How does a binder grip a surface that mixes oily patches with charged groups? The site on the oxalurate catabolism protein HpxZ is a helix whose nonpolar side chains are interspersed with glutamates, beside strands that offer more nonpolar groups, a lysine and backbone hydrogen-bonding partners. Covering the oily parts is favorable, but stripping water from a polar group is costly unless something replaces it.

The target sequence: MEINLPEVLAEVIAVFEQYEKALISNDVAVLDQLFWQSPHTIRYGATENLYGYDAIVKFRASRSAIGLDRILKNTVITTYGRDFATANTEFVRANKTGRQSQTWMRTSDGWRVVAAHVSSI

The starting minibinder, 63 residues with two helices: QNSSQYEIYLEAAEELVRRLLKILKRGGKGSKKEFKRLFKRFMYAYYFYLKNKKEAEKYKKKQ

Predicted structure:
Amino acid sequence: MEINLPEVLAEVIAVFEQYEKALISNDVAVLDQLFWQSPHTIRYGATENLYGYDAIVKFRASRSAIGLDRILKNTVITTYGRDFATANTEFVRANKTGRQSQTWMRTSDGWRVVAAHVSSI
Amino acid sequence: QNSSQYEIYLEAAEELVRRLLKILKRGGKGSKKEFKRLFKRFMYAYYFYLKNKKEAEKYKKKQ
């Protein structure tokens, strides 16, 4: 299995940066587009467990835009073959340390998050 | 600080440069489109390298 093929890694870097830009600007449309539109998509947050795309979209529509800024640290993106990747990062937000894991899959429409987990330390 | 991690992004960028040079040597139909696509990928990898290196250097300056 090829790990971190240069062109595949660069593709995932691009969608990861799009996600981060959309997050700190609370661009809900872009955030929703980057998640896989499926009942199997899961996002665990600090206080919520979201099962399925519809739950994720509903949660994002109600979330405050205040306090979304963060600084990323120790970001690790790894690609496995051509269609699967993980992105793992630490972050600091409002003087609190957290981490986020994302599972990315290549679909016919591009890269999509199929699972995500955010937690505070 | 894990300095080896952002070096992976630089290695990817360097490989993409080598591929861009091969496209230029080959030429031919569709080489401009292929070059543009791959150049964009190079830019993302190199930008990501610089960004993560800068973040790592902030920790050193706070020492």
């Amino acid at each position: 299995m090829e790990i971190n093929l240069p062109e595949v890694l660069a593709e995932v870097i691009a969608v990861f940066e799009q996600y981060e830009k959309a997050l700190i600007s609370n661009d809900v449309a872009v955030l929703d587009q980057l998640f896989w539109q499926s009942p199997h998509t899961i996002r665990y947050g600090a206080t919520e467990n979201l099962y399925g795309y519809d739950a994720i979209v509903k949660f994002r529509a109600s979330r405050s835009a205040i306090g979304l800024d963060r600084i990323l640290k120790n970001t690790v993106i790894t690609t496995y073959g051509r269609d699967f990747a993980t992105a793992n990062t630490e972050f600091v937000r409002a003087n609190k340390t957290g981490r986020q894991s994302q599972t990315w899959m290549r679909t016919s429409d591009g890269w999509r998050v199929v699972a995500a987990h955010v937690s505070s330390i | 600080q894990n300095s080896s991690q952002y070096e992976i992004y630089l290695e990817a960028a360097e490989e993409l440069v080598r591929r861009l040079l091969k496209i230029l040597k080959r030429g031919g139909k569709g080489s401009k489109k292929e070059f543009k696509r791959l150049f964009k990928r190079f830019m993302y990898a190199y930008y990501f390298y610089l960004k993560n290196k800068k973040e790592a250097e902030k920790y050193k300056k706070k020492q």

Every structure and outcome here is a computer prediction, untested by experiment. Each round edits the binder and compares the result with the reference, the best design up to then, beginning with the starting sequence.

## Round 1: positions 44 and 55

Tyr44 lies against the target's Ala14, and Glu55 against its Lys73. What does Tyr44Ile + Glu55Gln do to this second helix of the binder?

Predicted binding becomes much stronger, and the variant is our new reference. Ile44 meets the target's Glu17, Gln55 hydrogen-bonds to the backbone of its Leu72, and the first helix gains contacts with target Leu9 and Ala10. A compact side chain may let the helices settle better, and an amide can donate a hydrogen bond where a carboxylate cannot, but neither edit can be credited alone.

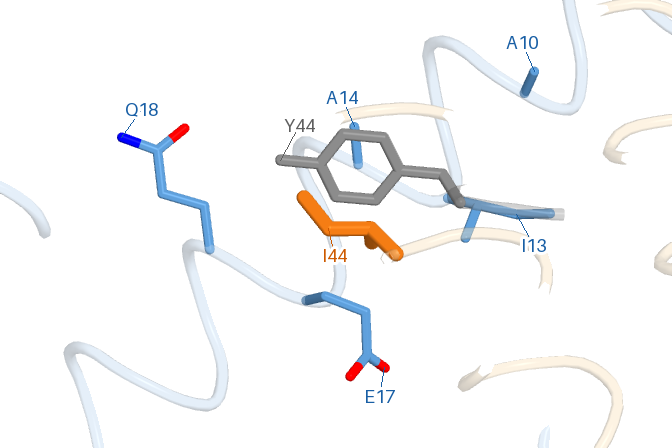
Tyr44Ile near target Ile13, Ala14 and Glu17, with the old side chain gray, the new one orange and target residues blue. Here and below, any dashes link polar atoms that lie close in one sampled model; a bond that most other predictions lack is treated as absent in the text.

## Round 2: positions 5 and 16

On the first helix, Gln5 touches the target's Val76 and Leu16 its Ala10. How will Gln5Met + Leu16Trp fare, with more nonpolar surface on offer?

Binding is predicted to be far weaker, and the binder has no reliable placement. Tryptophan may be too bulky here, though methionine could share the blame.

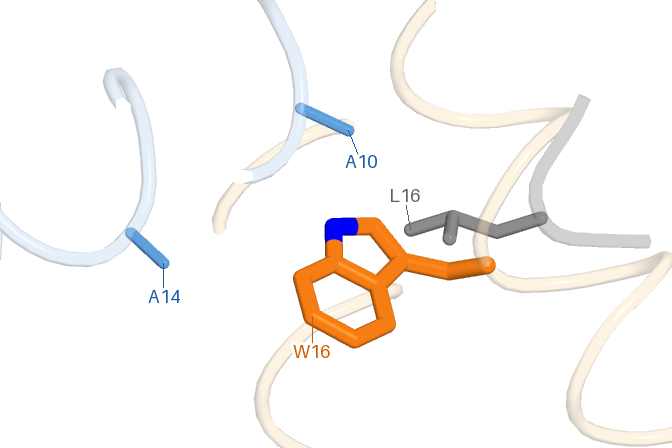
Leu16Trp with target Ala10 and Ala14.

## Round 3: positions 9 and 55

Tyr9 touches the target's Leu9 and Ile13 and hydrogen-bonds to the backbone of its Thr75 and Ile77, while Gln55 bonds to target Leu72. Can Tyr9Trp + Gln55His do those jobs?

Modelled binding weakens sharply, leaving no trustworthy arrangement. Both new rings can form hydrogen bonds, but backbone partners demand precise geometry, which either replacement might miss.

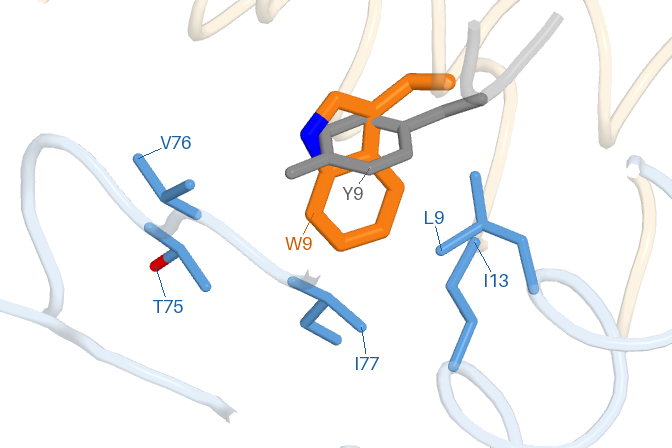
Tyr9Trp among target Leu9, Ile13, Thr75 and Ile77.

## Round 4: positions 5 and 9

What if the binder meets the same patch with nonpolar groups alone? Gln5Met + Tyr9Leu replaces the residue against target Val76 and the tyrosine bonded to the strand backbone.

Predicted binding is weaker. The binder sits differently, with Met5 against the target's Glu11 and Leu9 against its Ala10 and Ala14. Both have left the strand, perhaps because tyrosine's hydroxyl held them in register, though the methionine is also suspect.

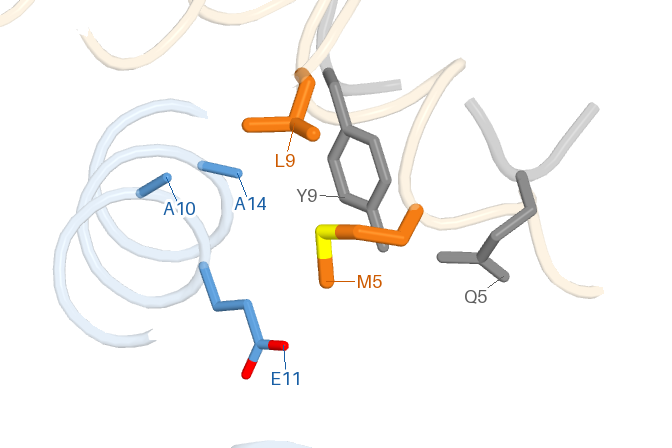
Tyr9Leu + Gln5Met with target Ala10, Glu11 and Ala14, the old binder laid onto the new pose.

## Round 5: position 59

Tyr59, near the end of the second helix, has had no consistent target contact since round 1. Does Tyr59Glu make a difference?

Computed binding is stronger, so this becomes the reference. Glu59 rests against the target's Lys73 and forms a salt bridge with it, the likely source of the gain. Elsewhere, binder Arg37 pairs with target Glu7, while Ile8 and Ala12 give up contacts around target Leu9 and Ala10.

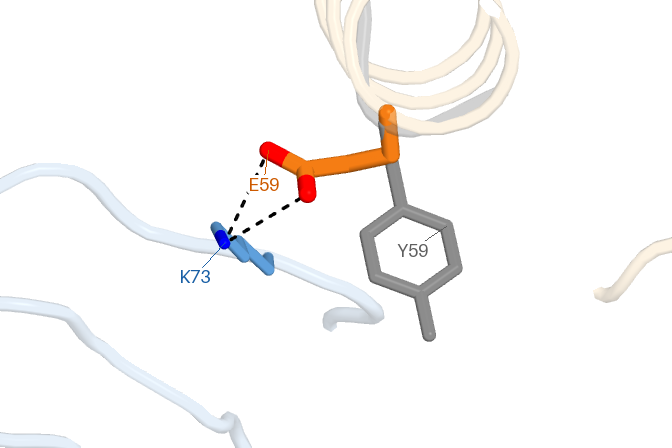
Tyr59Glu beside target Lys73, the old binder laid onto the new pose.

## Round 6: positions 5 and 12

Gln5 still meets the target's Val76, and Ala12 lies against its Pro6. These are nonpolar partners, so what should we expect from Gln5Ile + Ala12Met?

The prediction is for much weaker binding, with no dependable docking. Alanine may fit where a long side chain pushes the helices apart, or branched isoleucine may sit poorly against the strand.

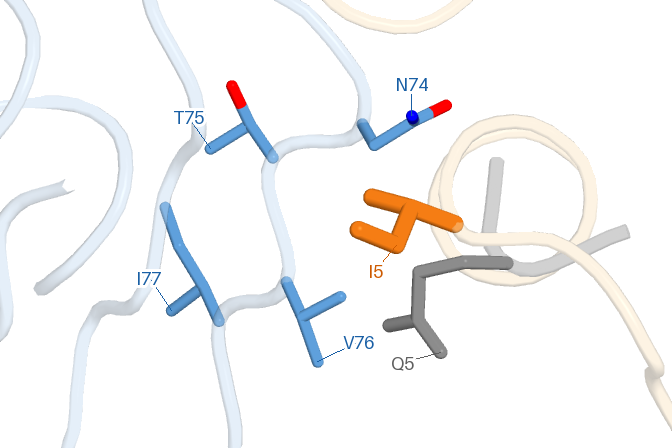
Gln5Ile near target Thr75, Val76 and Ile77, the variant laid onto the earlier design's pose.

## Round 7: positions 19 and 37

Arg19 and Arg37, one on each binder helix, both form salt bridges with the target's Glu7. What follows when Arg19Glu + Arg37Glu reverses their charges?

Binding comes out weaker in the model. Neither glutamate keeps a regular contact, and binder Ala12 and Leu16 leave target Pro6. Repulsion from the acidic target helix is a plausible cause.

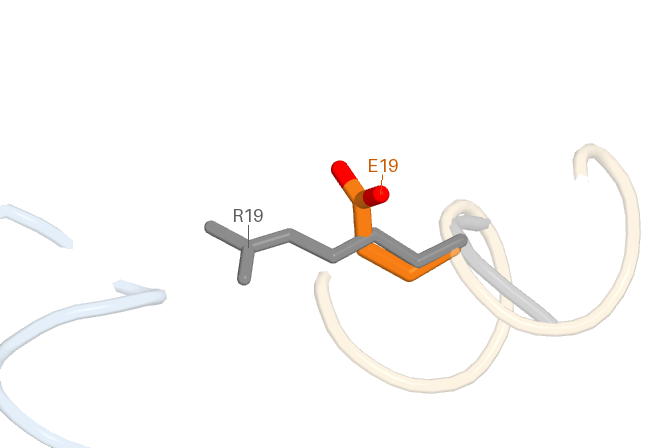
Arg19Glu, the old binder laid onto the new pose, with no target residue near enough to draw.

## Round 8: positions 16 and 41

Leu16 touches the target's Pro6. Arg41 stretches across its Glu7, Ala10 and Glu11, pairing with the glutamates. How does Leu16Tyr + Arg41Asn compare?

Predicted binding is far weaker. Tyr16 lies against target Ala10 and hydrogen-bonds to its backbone, but Asn41 only grazes target Ala14. Binder Gln5 loses target Val76, and Tyr9 loses its bond to target Thr75. The larger ring may displace the binder, and short, polar asparagine may leave arginine's patch uncovered. A new hydrogen bond need not repay such losses.

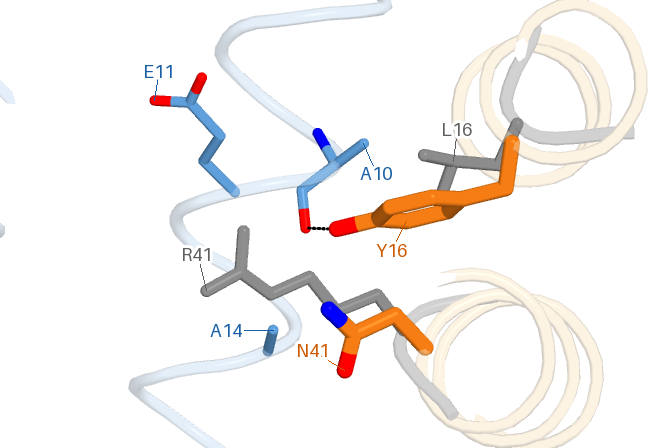
Arg41Asn + Leu16Tyr with target Ala10, Glu11 and Ala14, the old binder laid onto the new pose.

## Round 9: positions 8 and 19

Ile8 touches Asn4 in a target loop, and Arg19 pairs with target Glu7. Where does Ile8Val + Arg19Met, a shorter side chain and a neutral one, leave us?

With much weaker computed binding and no credible placement. Lost packing and a lost salt bridge could each contribute, though such modest contacts hardly explain so large a change.

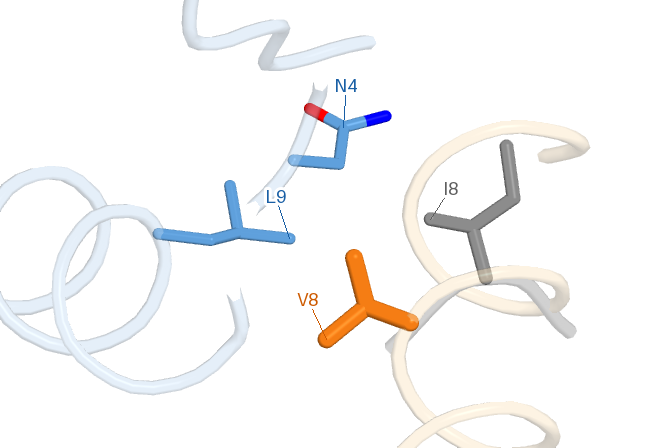
Ile8Val near target Asn4 and Leu9.

## Round 10: positions 15 and 41

Glu15 sits against the target's Pro6, and Arg41 covers its Ala10 while pairing with its Glu7 and Glu11. What happens when Glu15Gln + Arg41Leu removes both charges?

Predicted binding grows stronger, and this design takes over as the reference. Gln15 keeps the proline contact, and Leu41 covers the same residues as arginine without the salt bridges. Nonpolar coverage, which asparagine could not supply, may matter more here than charge. Removing Glu15 may also ease repulsion from the acidic target helix, so the credit cannot be divided.

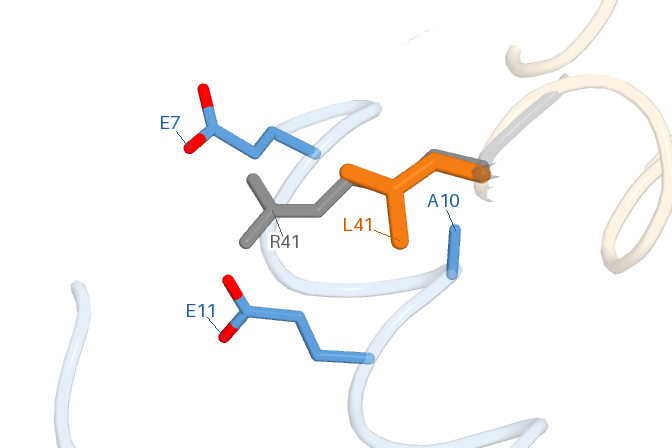
Arg41Leu against target Glu7, Ala10 and Glu11.

## Round 11: position 48

Phe48 reaches Ile13, Phe16 and Glu17 on the target's helix, and Thr75 and Ile77 on its strand side. Is Phe48Leu, still nonpolar, an adequate substitute?

Modelled binding is far weaker, and no convincing complex emerges. This time a lone edit is responsible. The broad, flat ring probably fills the space between helix and strand in a way that leucine cannot.

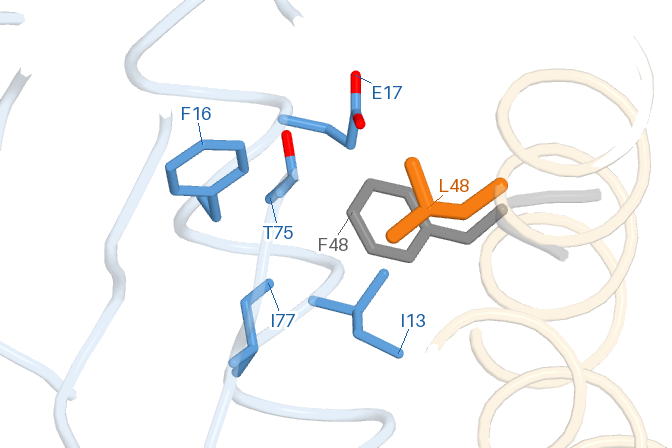
Phe48Leu among target Ile13, Phe16, Glu17, Thr75 and Ile77.

## Round 12: positions 17 and 19

Val17 makes no lasting contact with the target, whereas Arg19 pairs with its Glu7. What comes of Val17Ala + Arg19Met?

Predicted binding is about the same, and the reference stays. Ala17 remains out of contact, and Met19 leans against target Glu7, so this salt bridge appears dispensable. That casts suspicion on Ile8Val in round 9, although the reference was different then.

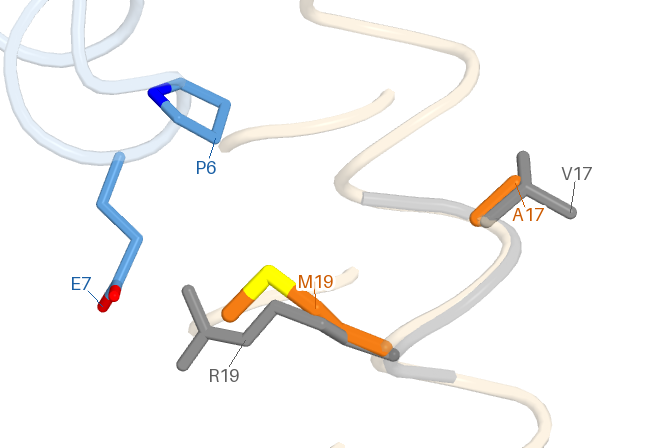
Arg19Met, made together with Val17Ala, near target Pro6 and Glu7.

## Round 13: positions 5 and 19

Suppose we shorten the amide against target Val76 and again remove the arginine paired with target Glu7. How does Gln5Asn + Arg19Met do?

The model shows essentially unchanged binding. Asn5 still reaches the valine, Met19 merely brushes target Pro6 and Glu7, and binder Gln55 loses its current contact with target Lys73. A smaller amide seems sufficient at position 5.

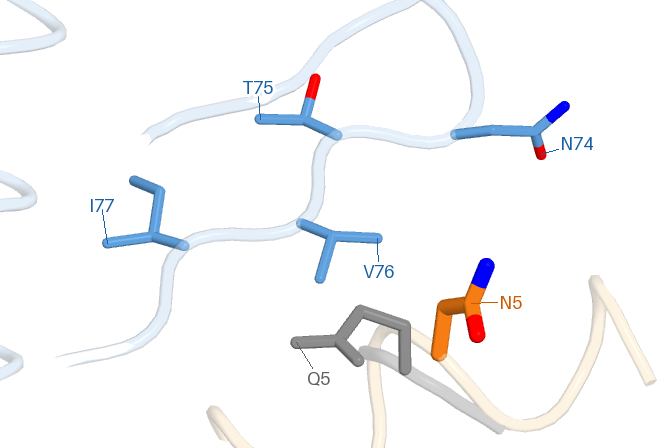
Gln5Asn near target Thr75, Val76 and Ile77.

## Round 14: position 20

Leu20, on the first helix, does not regularly touch the target. Will the more flexible side chain of Leu20Met matter?

Computed binding holds level. Met20 finds no partner on the target either, and presumably serves the binder's fold much as leucine does.

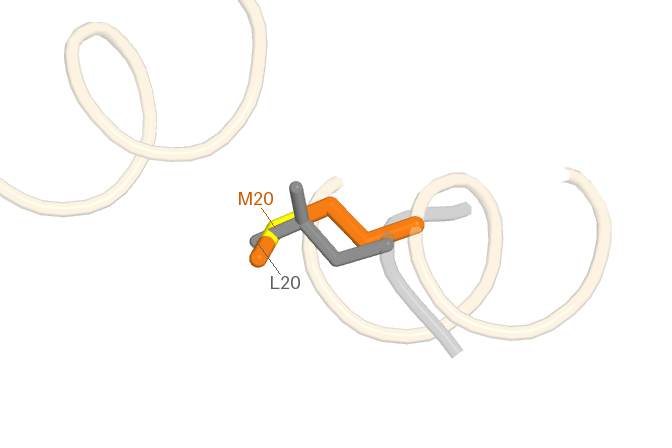
Leu20Met, with no target residue close enough to draw.

## Round 15: positions 4 and 61

Neither Ser4, in the binder's opening loop, nor Lys61, near its far end, has a settled target contact. What does Ser4Lys + Lys61Ala achieve?

There is no real change in predicted binding. The new residues stay clear of the target, although Gln55 again slips off target Lys73. Net charge is preserved, and the moved lysine probably just faces water.

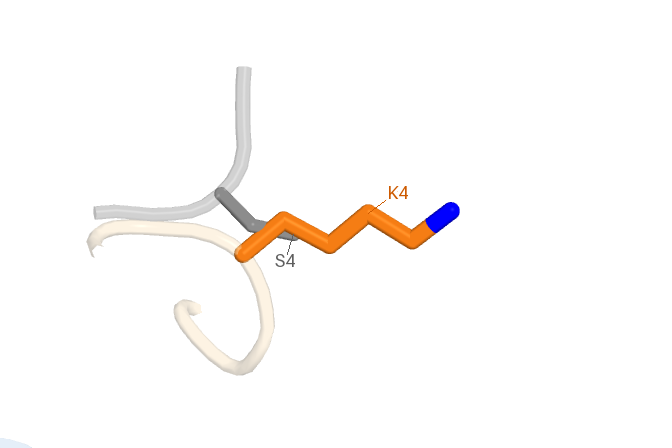
Ser4Lys, with no target residue within drawing range.

## Round 16: positions 12 and 48

Ala12 adjoins the target's Pro6, and Phe48 spans its helix and strand. Can Ala12Gln + Phe48Leu balance growth at one position against shrinkage at the other?

Expected binding is much weaker, and the binder's position is unresolved. Phe48Leu did this by itself, so we learn only that Gln12 does not rescue it.

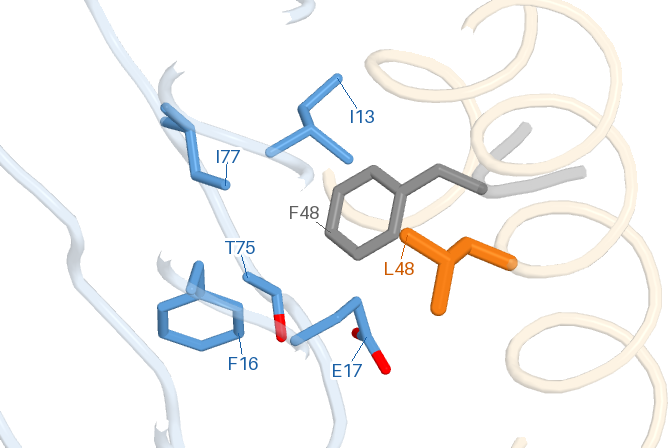
Phe48Leu, here made with Ala12Gln, among target Ile13, Phe16 and Ile77.

## Round 17: positions 3 and 5

Ser3 lies in the opening loop without a target partner, and Gln5 meets target Val76. What is the effect of Ser3Asn + Gln5Asn?

Predicted binding scarcely moves. Asn3 stays free and Asn5 keeps the valine contact, so the target probably sees nearly the same surface.

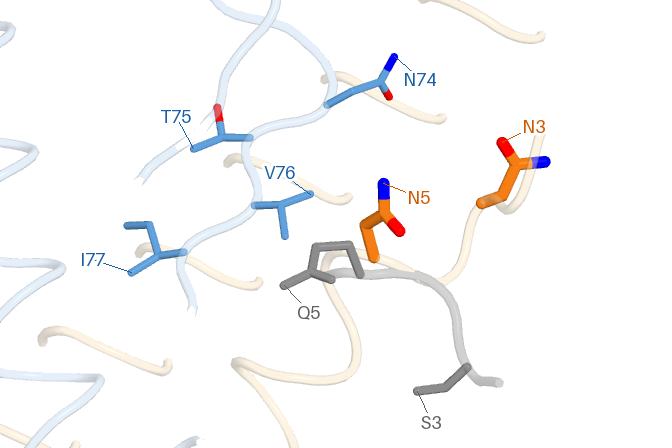
Gln5Asn + Ser3Asn near target Thr75, Val76 and Ile77.

## Round 18: positions 5 and 23

Ile23, on the first helix, has no persistent target contact, unlike Gln5 beside target Val76. What about trimming both with Gln5Asn + Ile23Val?

Modelled binding matches that of the reference, which we keep. Asn5 again meets the valine, and Val23 stays off the interface, where a lost methyl group apparently costs little.

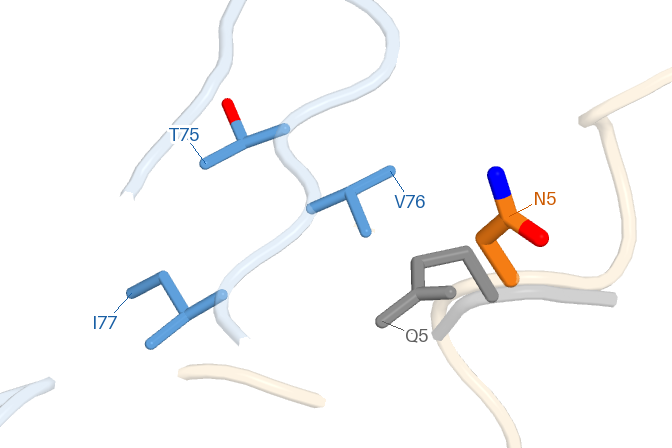
Gln5Asn beside target Thr75, Val76 and Ile77.

## What the target asks of a binder

The best design comes from round 10. It carries Glu15Gln + Arg41Leu + Tyr44Ile + Glu55Gln + Tyr59Glu and is predicted to bind much more strongly than the start, with a confidently modelled interface.

Its sequence: QNSSQYEIYLEAAEQLVRRLLKILKRGGKGSKKEFKRLFKLFMIAYYFYLKNKKQAEKEKKKQ

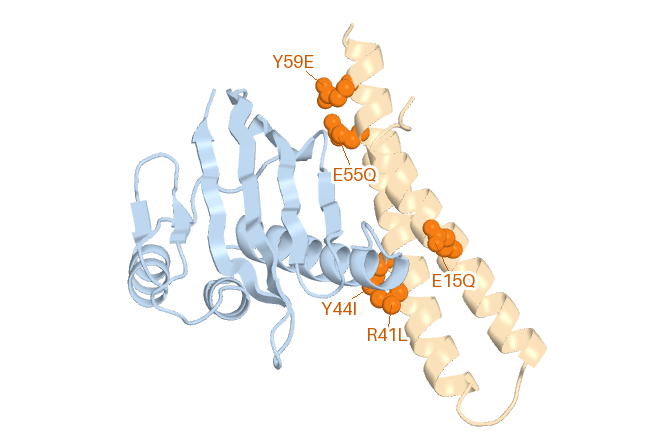
The whole final complex, with the target pale blue, the binder pale orange and side chains that differ from the start as orange spheres.

The predictions favor aromatic anchors where the target's helix meets its strand. Binder Phe48 has the clearest support. Tyr9, combining a ring with backbone hydrogen bonds, also looks important, though it was never changed alone.

Along the target helix, they favor moderate nonpolar side chains: binder Leu41 over Ala10, Ile44 now over Ile13 and Ala14, and Ala12 and Leu16 beside neutral Gln15 at Pro6. Position 5 accepts either amide against target Val76.

Around this core, they favor complementary charge, above all binder Glu59 beside Gln55 at target Lys73. Binder Lys51 pairs with target Glu17, though its worth is untested, and Arg37 and Arg19 pair with target Glu7, with Arg19 replaceable by methionine.

The predictions argue against shrinking Phe48 or facing target Glu7 with acids. With less certainty, since these edits came in pairs, they also discourage replacing Tyr9, enlarging positions 12 and 16, shortening Ile8, putting methionine or isoleucine at 5, and putting a short polar residue at 41.